# Antibody substitutions at the surface of CutA1

The target was the CutA1 divalent ion tolerance protein from the Parcubacteria group.

Target sequence: MVLVSVTFPTMSEARRFSKKLVRQRLAACVNIHPIESIYWWKGKLVHTQEAIAEAKTVNGKVSAIKRFVQKNHSDQIPAVIVTSVRDTLSSYRKWVAIETHKHARS

Starting antibody Fv, each chain numbered sequentially: VH: EVHLVESGGGLVQPGRSLRLSCAASGFTISSYWMHWVRQAPGKGLEWVSDIRNSRGSTGYADSVKGRFTVSRDNAKNSLYLQMNSLRGEDTAIYYCAKEELVDSEEYEYAMAVWGQGTTVTVSS VL: DIQMTQSPILLSASVGDRVTITCRASQSIVNELNWYQQRTNGSPRLLIYAASKLHSGVPSRFSGSGSGTDFTLTINSLQPDDEADYYCQQDLDLRPMTFGAGTRLEIK

Here is the predicted structure of the unmutated complex.
Amino acid sequence: MVLVSVTFPTMSEARRFSKKLVRQRLAACVNIHPIESIYWWKGKLVHTQEAIAEAKTVNGKVSAIKRFVQKNHSDQIPAVIVTSVRDTLSSYRKWVAIETHKHARS
Amino acid sequence: EVHLVESGGGLVQPGRSLRLSCAASGFTISSYWMHWVRQAPGKGLEWVSDIRNSRGSTGYADSVKGRFTVSRDNAKNSLYLQMNSLRGEDTAIYYCAKEELVDSEEYEYAMAVWGQGTTVTVSS
Amino acid sequence: DIQMTQSPILLSASVGDRVTITCRASQSIVNELNWYQQRTNGSPRLLIYAASKLHSGVPSRFSGSGSGTDFTLTINSLQPDDEADYYCQQDLDLRPMTFGAGTRLEIK
Repeated sequence: MVLVSVTFPTMSEARRFSKKLVRQRLAACVNIHPIESIYWWKGKLVHTQEAIAEAKTVNGKVSAIKRFVQKNHSDQIPAVIVTSVRDTLSSYRKWVAIETHKHARS
Repeated sequence: EVHLVESGGGLVQPGRSLRLSCAASGFTISSYWMHWVRQAPGKGLEWVSDIRNSRGSTGYADSVKGRFTVSRDNAKNSLYLQMNSLRGEDTAIYYCAKEELVDSEEYEYAMAVWGQGTTVTVSS
Repeated sequence: DIQMTQSPILLSASVGDRVTITCRASQSIVNELNWYQQRTNGSPRLLIYAASKLHSGVPSRFSGSGSGTDFTLTINSLQPDDEADYYCQQDLDLRPMTFGAGTRLEIK
């Protein structure tokens, strides 16, 4: 089980993306959080409001998620971070595995 | 009432430039994803470009990338398409379209508001 | 890019008929499909979103179905002003969005 975190410039873009991931069975669940971001950009210190989508998925879906992000994200170089899950409830891990192996439905 | 009105089309020679405008009324253009979609004579619809809300991220179809630039002027509530190095294959009606939240329960978006289009003809 | 294939290219029918237009995606798009109507000299009009959901103000004689790669638009009890071009459009991939080549519906 892995987490895939993707940062978006707005909550609405994060929501649109997250629905598409779950519909495609690329993630079992996506948690969406408003965030503040601080970073240097073109010599200026930026402080802005953004959103993060945290997808709960399996390692076998990571490449597909990264391709989908590249094709659909507003940013040319989107922040996509994959984190290995050391431990979780076995029933939760099983649910994530099941939901990401179902055929995509309408 | 929400309206989109395109303008700036005309007859131009290959290699020349043209700027299309899309005037928006009844909503704030910078709050929505906006699109340019074109239709060649007797042909289907082709997505050309978008500009997204917030940061103004832009995207382009491969056929126009590097030649066309989408932009907006928030003070004039207007969308623009700068078309450089025009070719015969760019001859089309150009529509601007607004994405709407068409289903608030399911969070579905679609291009539900379209302008009347403006015609660009690229000919010697 | 996701290619959208429509059939038929041309459809001729009478008032009151039930007609079906099909659309096939080159890969699964789940239910991320919209249908548009374009009357002669008109702008595109959204009919159906999410494969099967009727857009506000669209008559209930229009319906959409399908998922994955195969989709249909059905018009029950065809009316004279349904004479138009019809386009499917996928929005699973947004850059680019892609349309079918269109189906022309003619009323006899």

All structures and outcomes described here were computed, and none was measured.

## The light-chain loops

The first variant combined three light-chain substitutions: V to F at position 30, L to Y at 92 and D to G at 93. It badly underperformed the starting design in silico. In CDR-L1, V30 had rested against target R23, Q24 and A104, while in CDR-L3, L92 lay against target Q24 and F68, and D93 against K71. The variant could not be placed reliably on the target, so its contacts were unknown.

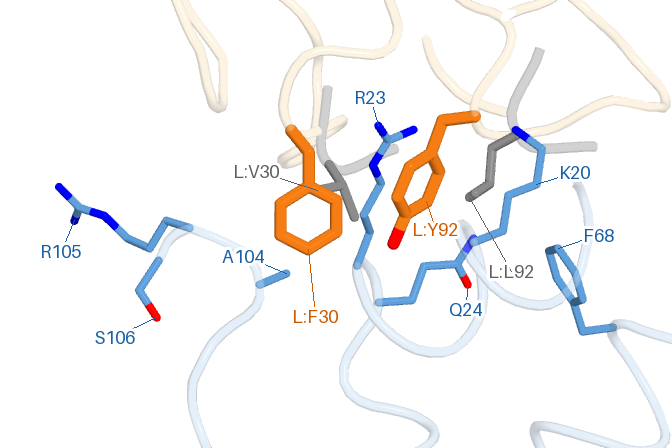
Light-chain V to F at 30 and L to Y at 92 near target R23, Q24 and F68, with old side chains gray, new ones orange and target residues blue. Here and below, any dashes link polar atoms that lie close in one sampled model; only those that persist from model to model count as bonds in the text.

Light-chain V to Y at position 30, alone, gave a large predicted loss. Again no dependable binding geometry emerged. Perhaps the space beside target R23 and Q24 that held a compact valine could not take an aromatic ring.

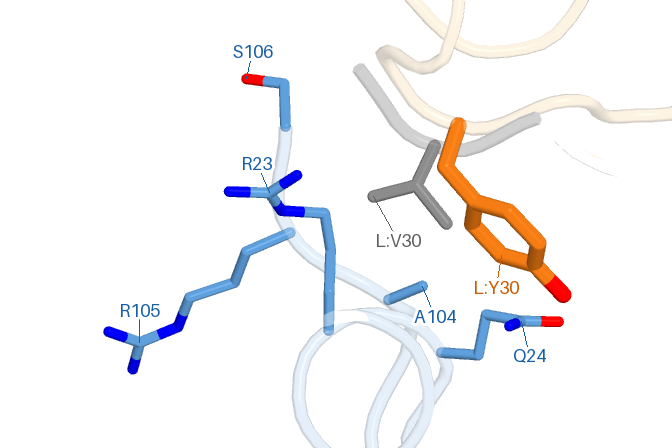
Light-chain V to Y at 30, with target R23, Q24 and A104.

## The helix bearing R16, K19 and R23

Heavy-chain W to F at position 33 and Y to F at 107, with light-chain N to D at 31, were predicted to stabilize the complex. This became the best design so far.

Heavy-chain F33 kept tryptophan's contact with target E13 but lost R16. In CDR-H3, Y107 had only grazed target K19, whereas F107 lay against R15 and R16. Light-chain N31 had touched target S106, and D31 formed a salt bridge with R23, a natural pairing on this basic helix. Light-chain L92 and L94 also gained backbone hydrogen bonds. No single substitution could be credited.

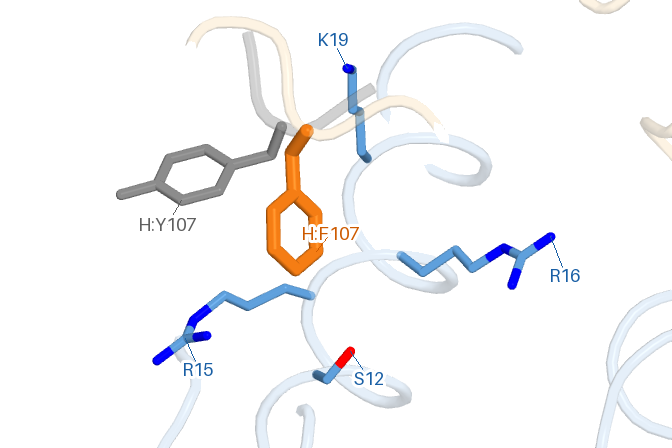
Heavy-chain Y to F at 107, with target R15, R16 and K19.

Next came heavy-chain F to N at position 33, F to Q at 107 and E to D at 108. The predicted effect was positive, and all three were carried forward.

N33 gave up target E13 and only brushed R16, while Q107 traded contact with R15 and R16 for a glancing one with K19. The shorter D108 kept the salt bridge to target K19 but not to R23, which light-chain E32 also lost. Although light-chain L94 gained packing on target R16 and N72, these mostly thinner contacts did not explain the gain.

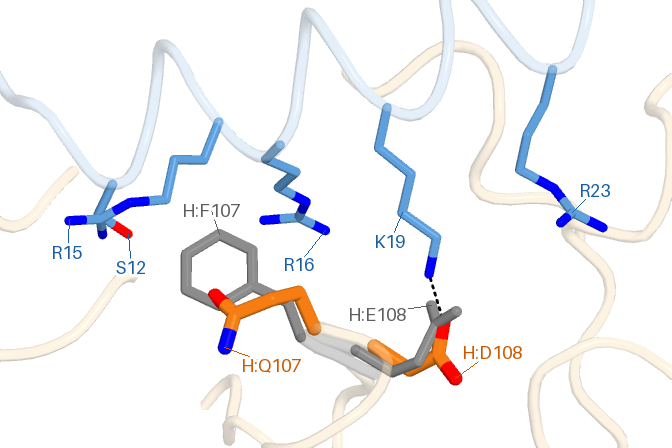
Heavy-chain F to Q at 107 and E to D at 108, with target R16, K19 and R23.

## Around target Q24 and S74

Light-chain V to G at position 30, R to F at 95 and M to W at 97 were predicted to destabilize the complex severely. Glycine removed the side chain that had met target R23 and Q24. Phenylalanine could not reproduce arginine's hydrogen bond to the target S74 backbone, and M97 had made no consistent target contact. With the variant's placement uncertain, any of the three could have been responsible.

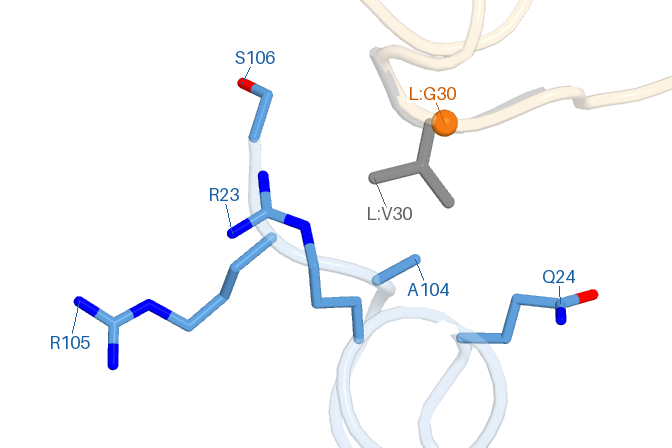
Light-chain V to G at 30, overlaid on the earlier design's pose, with target R23 and Q24.

A variant with heavy-chain R to Y at position 55, D to W at 108 and Y to G at 109 fell far below the best design so far in silico. R55 in CDR-H2 had paired with target E50 and D75, D108 had paired with K19, and Y109 had hydrogen-bonded to S12 and leaned on R16. No trustworthy complex was obtained, plausibly because two complementary charges and a packing ring went at once.

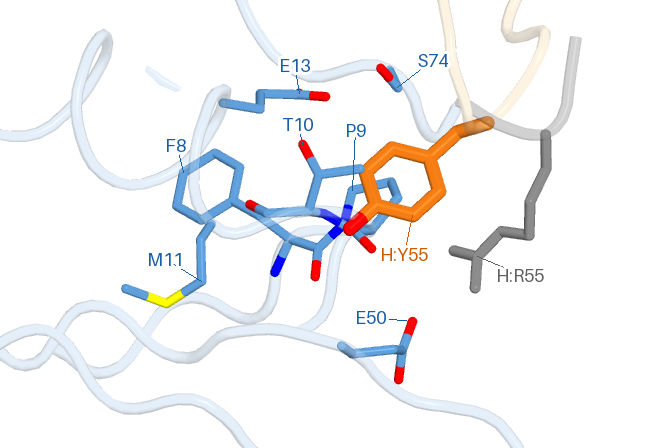
Heavy-chain R to Y at 55, overlaid on the earlier design's pose, with target P9, E13 and E50.

For heavy-chain R to F at position 52, with light-chain V to M at 30 and P to S at 96, the predicted effect was strongly negative. R52 had made a salt bridge with target E13 and hydrogen bonds to S74 and the N72 backbone. F52 merely rested against E13 and S74. Light-chain M30 kept target R23 and Q24 and reached A104, while S96, like proline, scarcely met K71. The lost arginine bonds were the likeliest cost, though this variant did not isolate them.

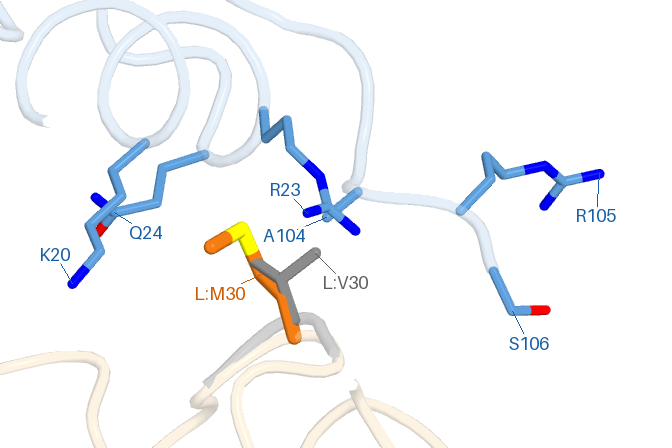
Light-chain V to M at 30, with target R23, Q24 and A104.

Heavy-chain Y to P at position 109, together with light-chain V to T at 30 and D to P at 93, produced a large predicted loss. The original residues had contacted target S12 and R16, R23 and Q24, and K71, respectively. Prolines restrict the backbone and may have distorted both CDR3 loops, but the structure was too uncertain to tell.

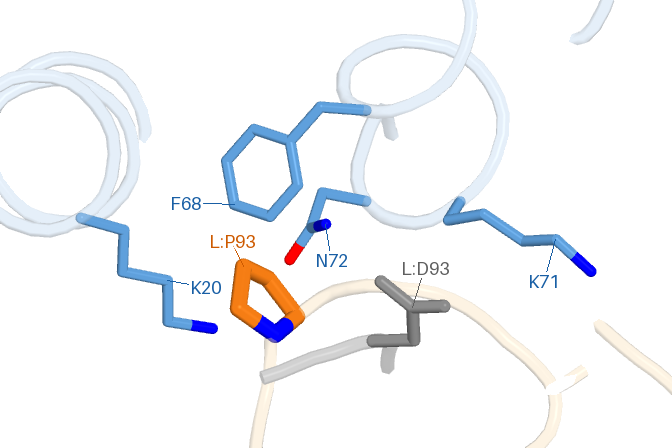
Light-chain D to P at 93, overlaid on the earlier design's pose, with target F68, K71 and N72.

## CDR-H2 and the light-chain contacts with K20

On its own, heavy-chain R to Y at position 52 underperformed in silico. Like phenylalanine, tyrosine lay against target E13 and S74 without arginine's salt bridge or hydrogen bonds. This suggested that filling the space was insufficient, and that the site favored a charged group able to donate several hydrogen bonds.

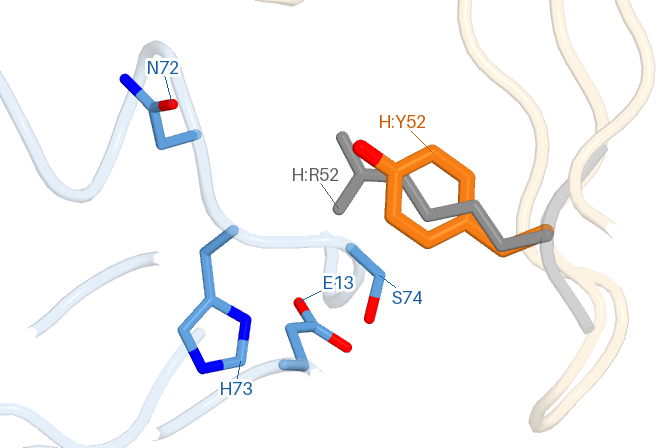
Heavy-chain R to Y at 52, with target E13, N72 and S74.

Heavy-chain S to G at position 57, with light-chain E to L at 32 and L to D at 92, was predicted to be strongly destabilizing. S57 had hydrogen-bonded to the target S74 backbone, E32 had touched K20, and L92 had nestled against K20, Q24 and F68. The variant had no reliable pose. A carboxylate beside the F68 ring may have been costly, as may the loss of the serine hydroxyl.

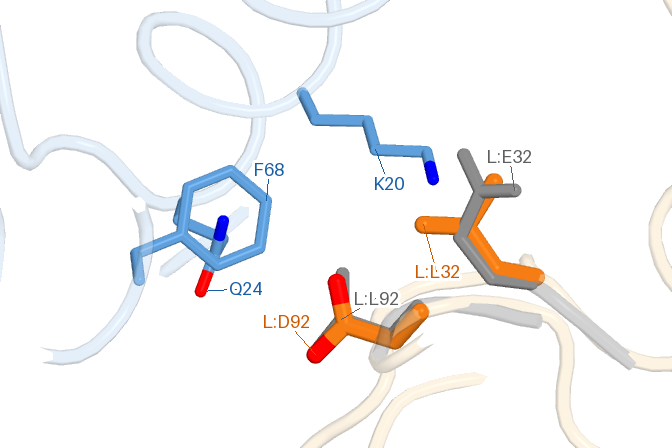
Light-chain L to D at 92 and E to L at 32, overlaid on the earlier design's pose, with target K20, Q24 and F68.

Three conservative substitutions, heavy-chain R to K at position 52 and S to A at 54 and light-chain E to D at 32, brought a large predicted loss. K52 retained only packing on target S74. A54, like serine, hardly reached target P9 and T10, and the shorter D32 loosened its contact with K20. Lysine kept the charge yet made none of arginine's bonds, hinting that the guanidinium geometry mattered, although the other substitutions may have contributed.

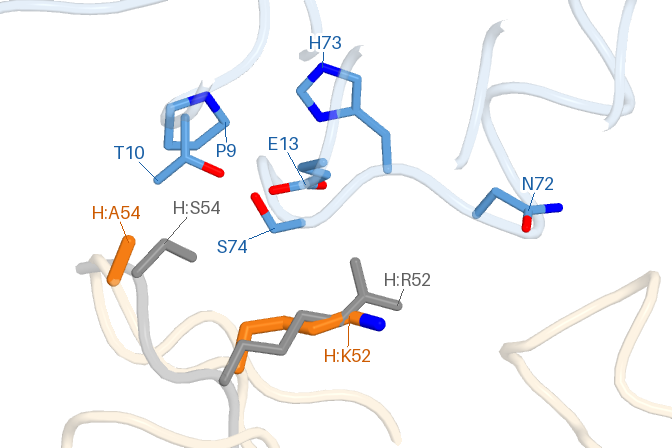
Heavy-chain R to K at 52 and S to A at 54, with target P9, T10, E13 and S74.

## The two CDR3 loops

Heavy-chain V to L at position 102 yielded a predicted gain and became the best design so far. Neither residue contacted the target consistently, but nearby contacts shifted. Heavy-chain Q107 settled against target R16 and K19, the backbone hydrogen bond to K19 passed from heavy-chain E106 to E105, and D108 lost its salt bridge. Leucine may have acted indirectly by reshaping CDR-H3.

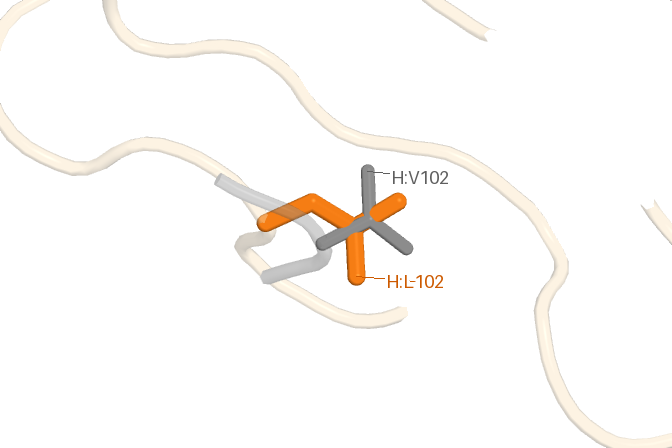
Heavy-chain V to L at 102, with no target residue near enough to be drawn.

Heavy-chain S to Y at position 57, plus light-chain L to I at 94 and R to K at 95, had a negative predicted effect. Y57 spread over target P9, S74 and D75, exchanging serine's hydrogen bond to the S74 backbone for one to D75. I94 lost contact with target R16, and K95 bonded to the backbone of H73 instead of S74.

Meanwhile, heavy-chain R52 lost its hydrogen bonds to target N72 and S74 and sat close to the like-charged R16. That disturbance may have outweighed the new contacts, which included a salt bridge from light-chain D91 to R16.

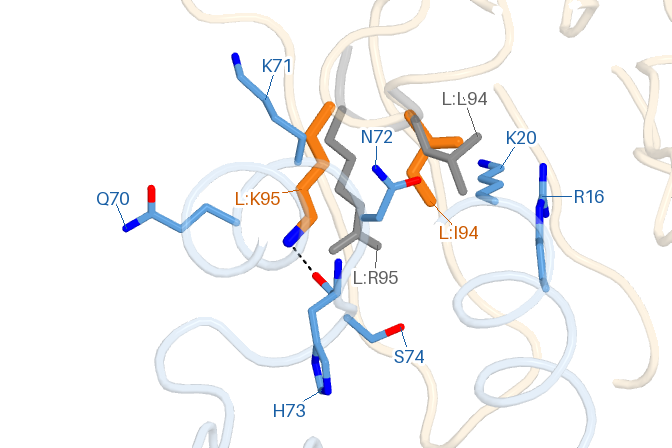
Light-chain R to K at 95 and L to I at 94, with target R16, K71, N72 and H73.

The single substitution of heavy-chain Y to R at position 109 was predicted to destabilize the complex. Arginine packed against target R16, as tyrosine had, and added a hydrogen bond to S12, while light-chain D91 gained a salt bridge to R16. However, it placed a positive charge beside R16, probably a poorer neighbor than a neutral ring.

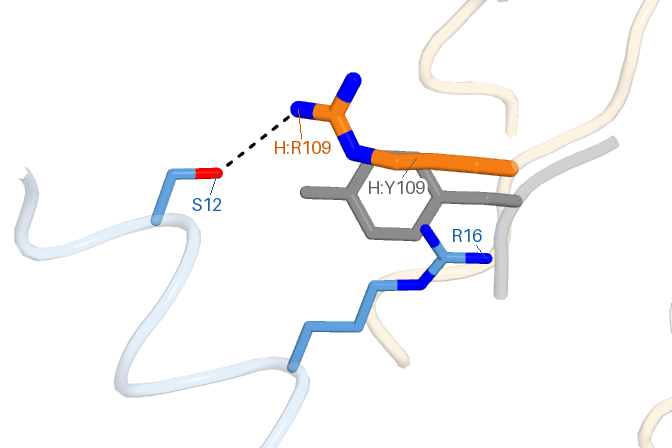
Heavy-chain Y to R at 109, with target S12 and R16.

With heavy-chain Y to Q at position 109 and light-chain D to E at 91 and D to K at 93, the variant underperformed by a wide margin in silico. Y109 had covered target R16, the D91 backbone had bonded to K20, and D93 had rested on K71. Losing the ring or bringing a lysine toward K71 could have hurt, but no credible pose was available to check either idea.

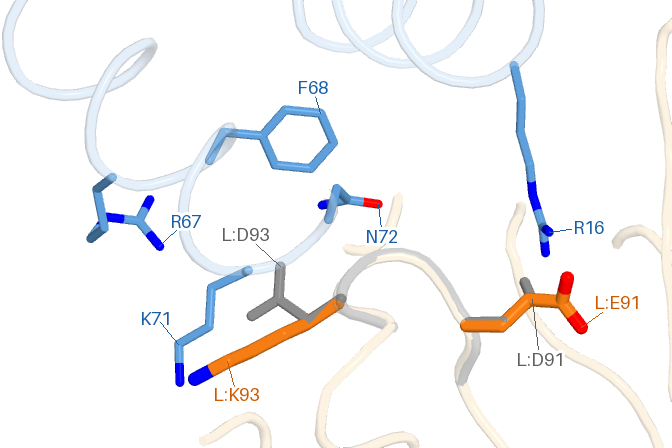
Light-chain D to K at 93 and D to E at 91, overlaid on the earlier design's pose, with target R16, K71 and N72.

## What the predictions favor against CutA1

The best design overall carried heavy-chain W to N at 33, V to L at 102, Y to Q at 107 and E to D at 108, plus light-chain N to D at 31. It far outperformed the starting design in silico, with a confidently modelled interface.

Its sequence: VH: EVHLVESGGGLVQPGRSLRLSCAASGFTISSYNMHWVRQAPGKGLEWVSDIRNSRGSTGYADSVKGRFTVSRDNAKNSLYLQMNSLRGEDTAIYYCAKEELLDSEEQDYAMAVWGQGTTVTVSS VL: DIQMTQSPILLSASVGDRVTITCRASQSIVDELNWYQQRTNGSPRLLIYAASKLHSGVPSRFSGSGSGTDFTLTINSLQPDDEADYYCQQDLDLRPMTFGAGTRLEIK

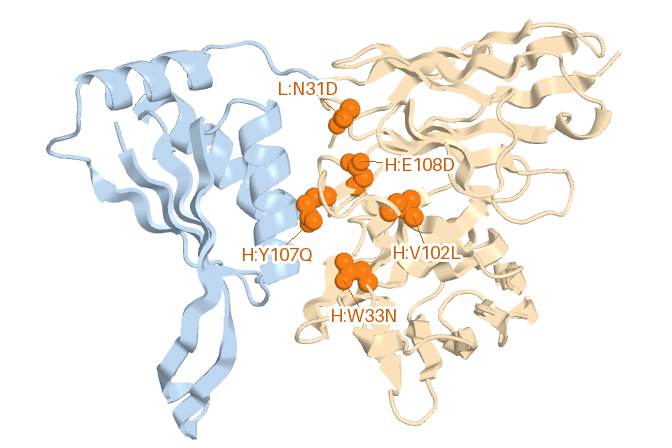
The whole final complex, with the target pale blue, the antibody pale orange and side chains that differ from the start as orange spheres.

Along the target's basic helix, the predictions favor acidic and neutral partners. Heavy-chain E99 paired with R16, heavy-chain E106 and light-chain D31 paired with R23, and heavy-chain Q107 and Y109 packed on R16. Tyrosine was preferred at 109, and a positive charge there is best avoided.

At the target's acidic residues they favor arginine: heavy-chain R52 linking E13, N72 and S74, and R55 pairing with E50 and D75. Every variant that replaced R52 lost ground, while the evidence for R55 came only from its contacts and one combined variant.

Around target Q24 and F68, they favor aliphatic light-chain V30 and L92, with aromatics to be avoided at 30 in particular. CDR-L3 backbone hydrogen bonds to target K20, K71 and N72 also appear worth preserving. Heavy-chain L102 showed that a residue with no steady target contact could still improve the predicted complex.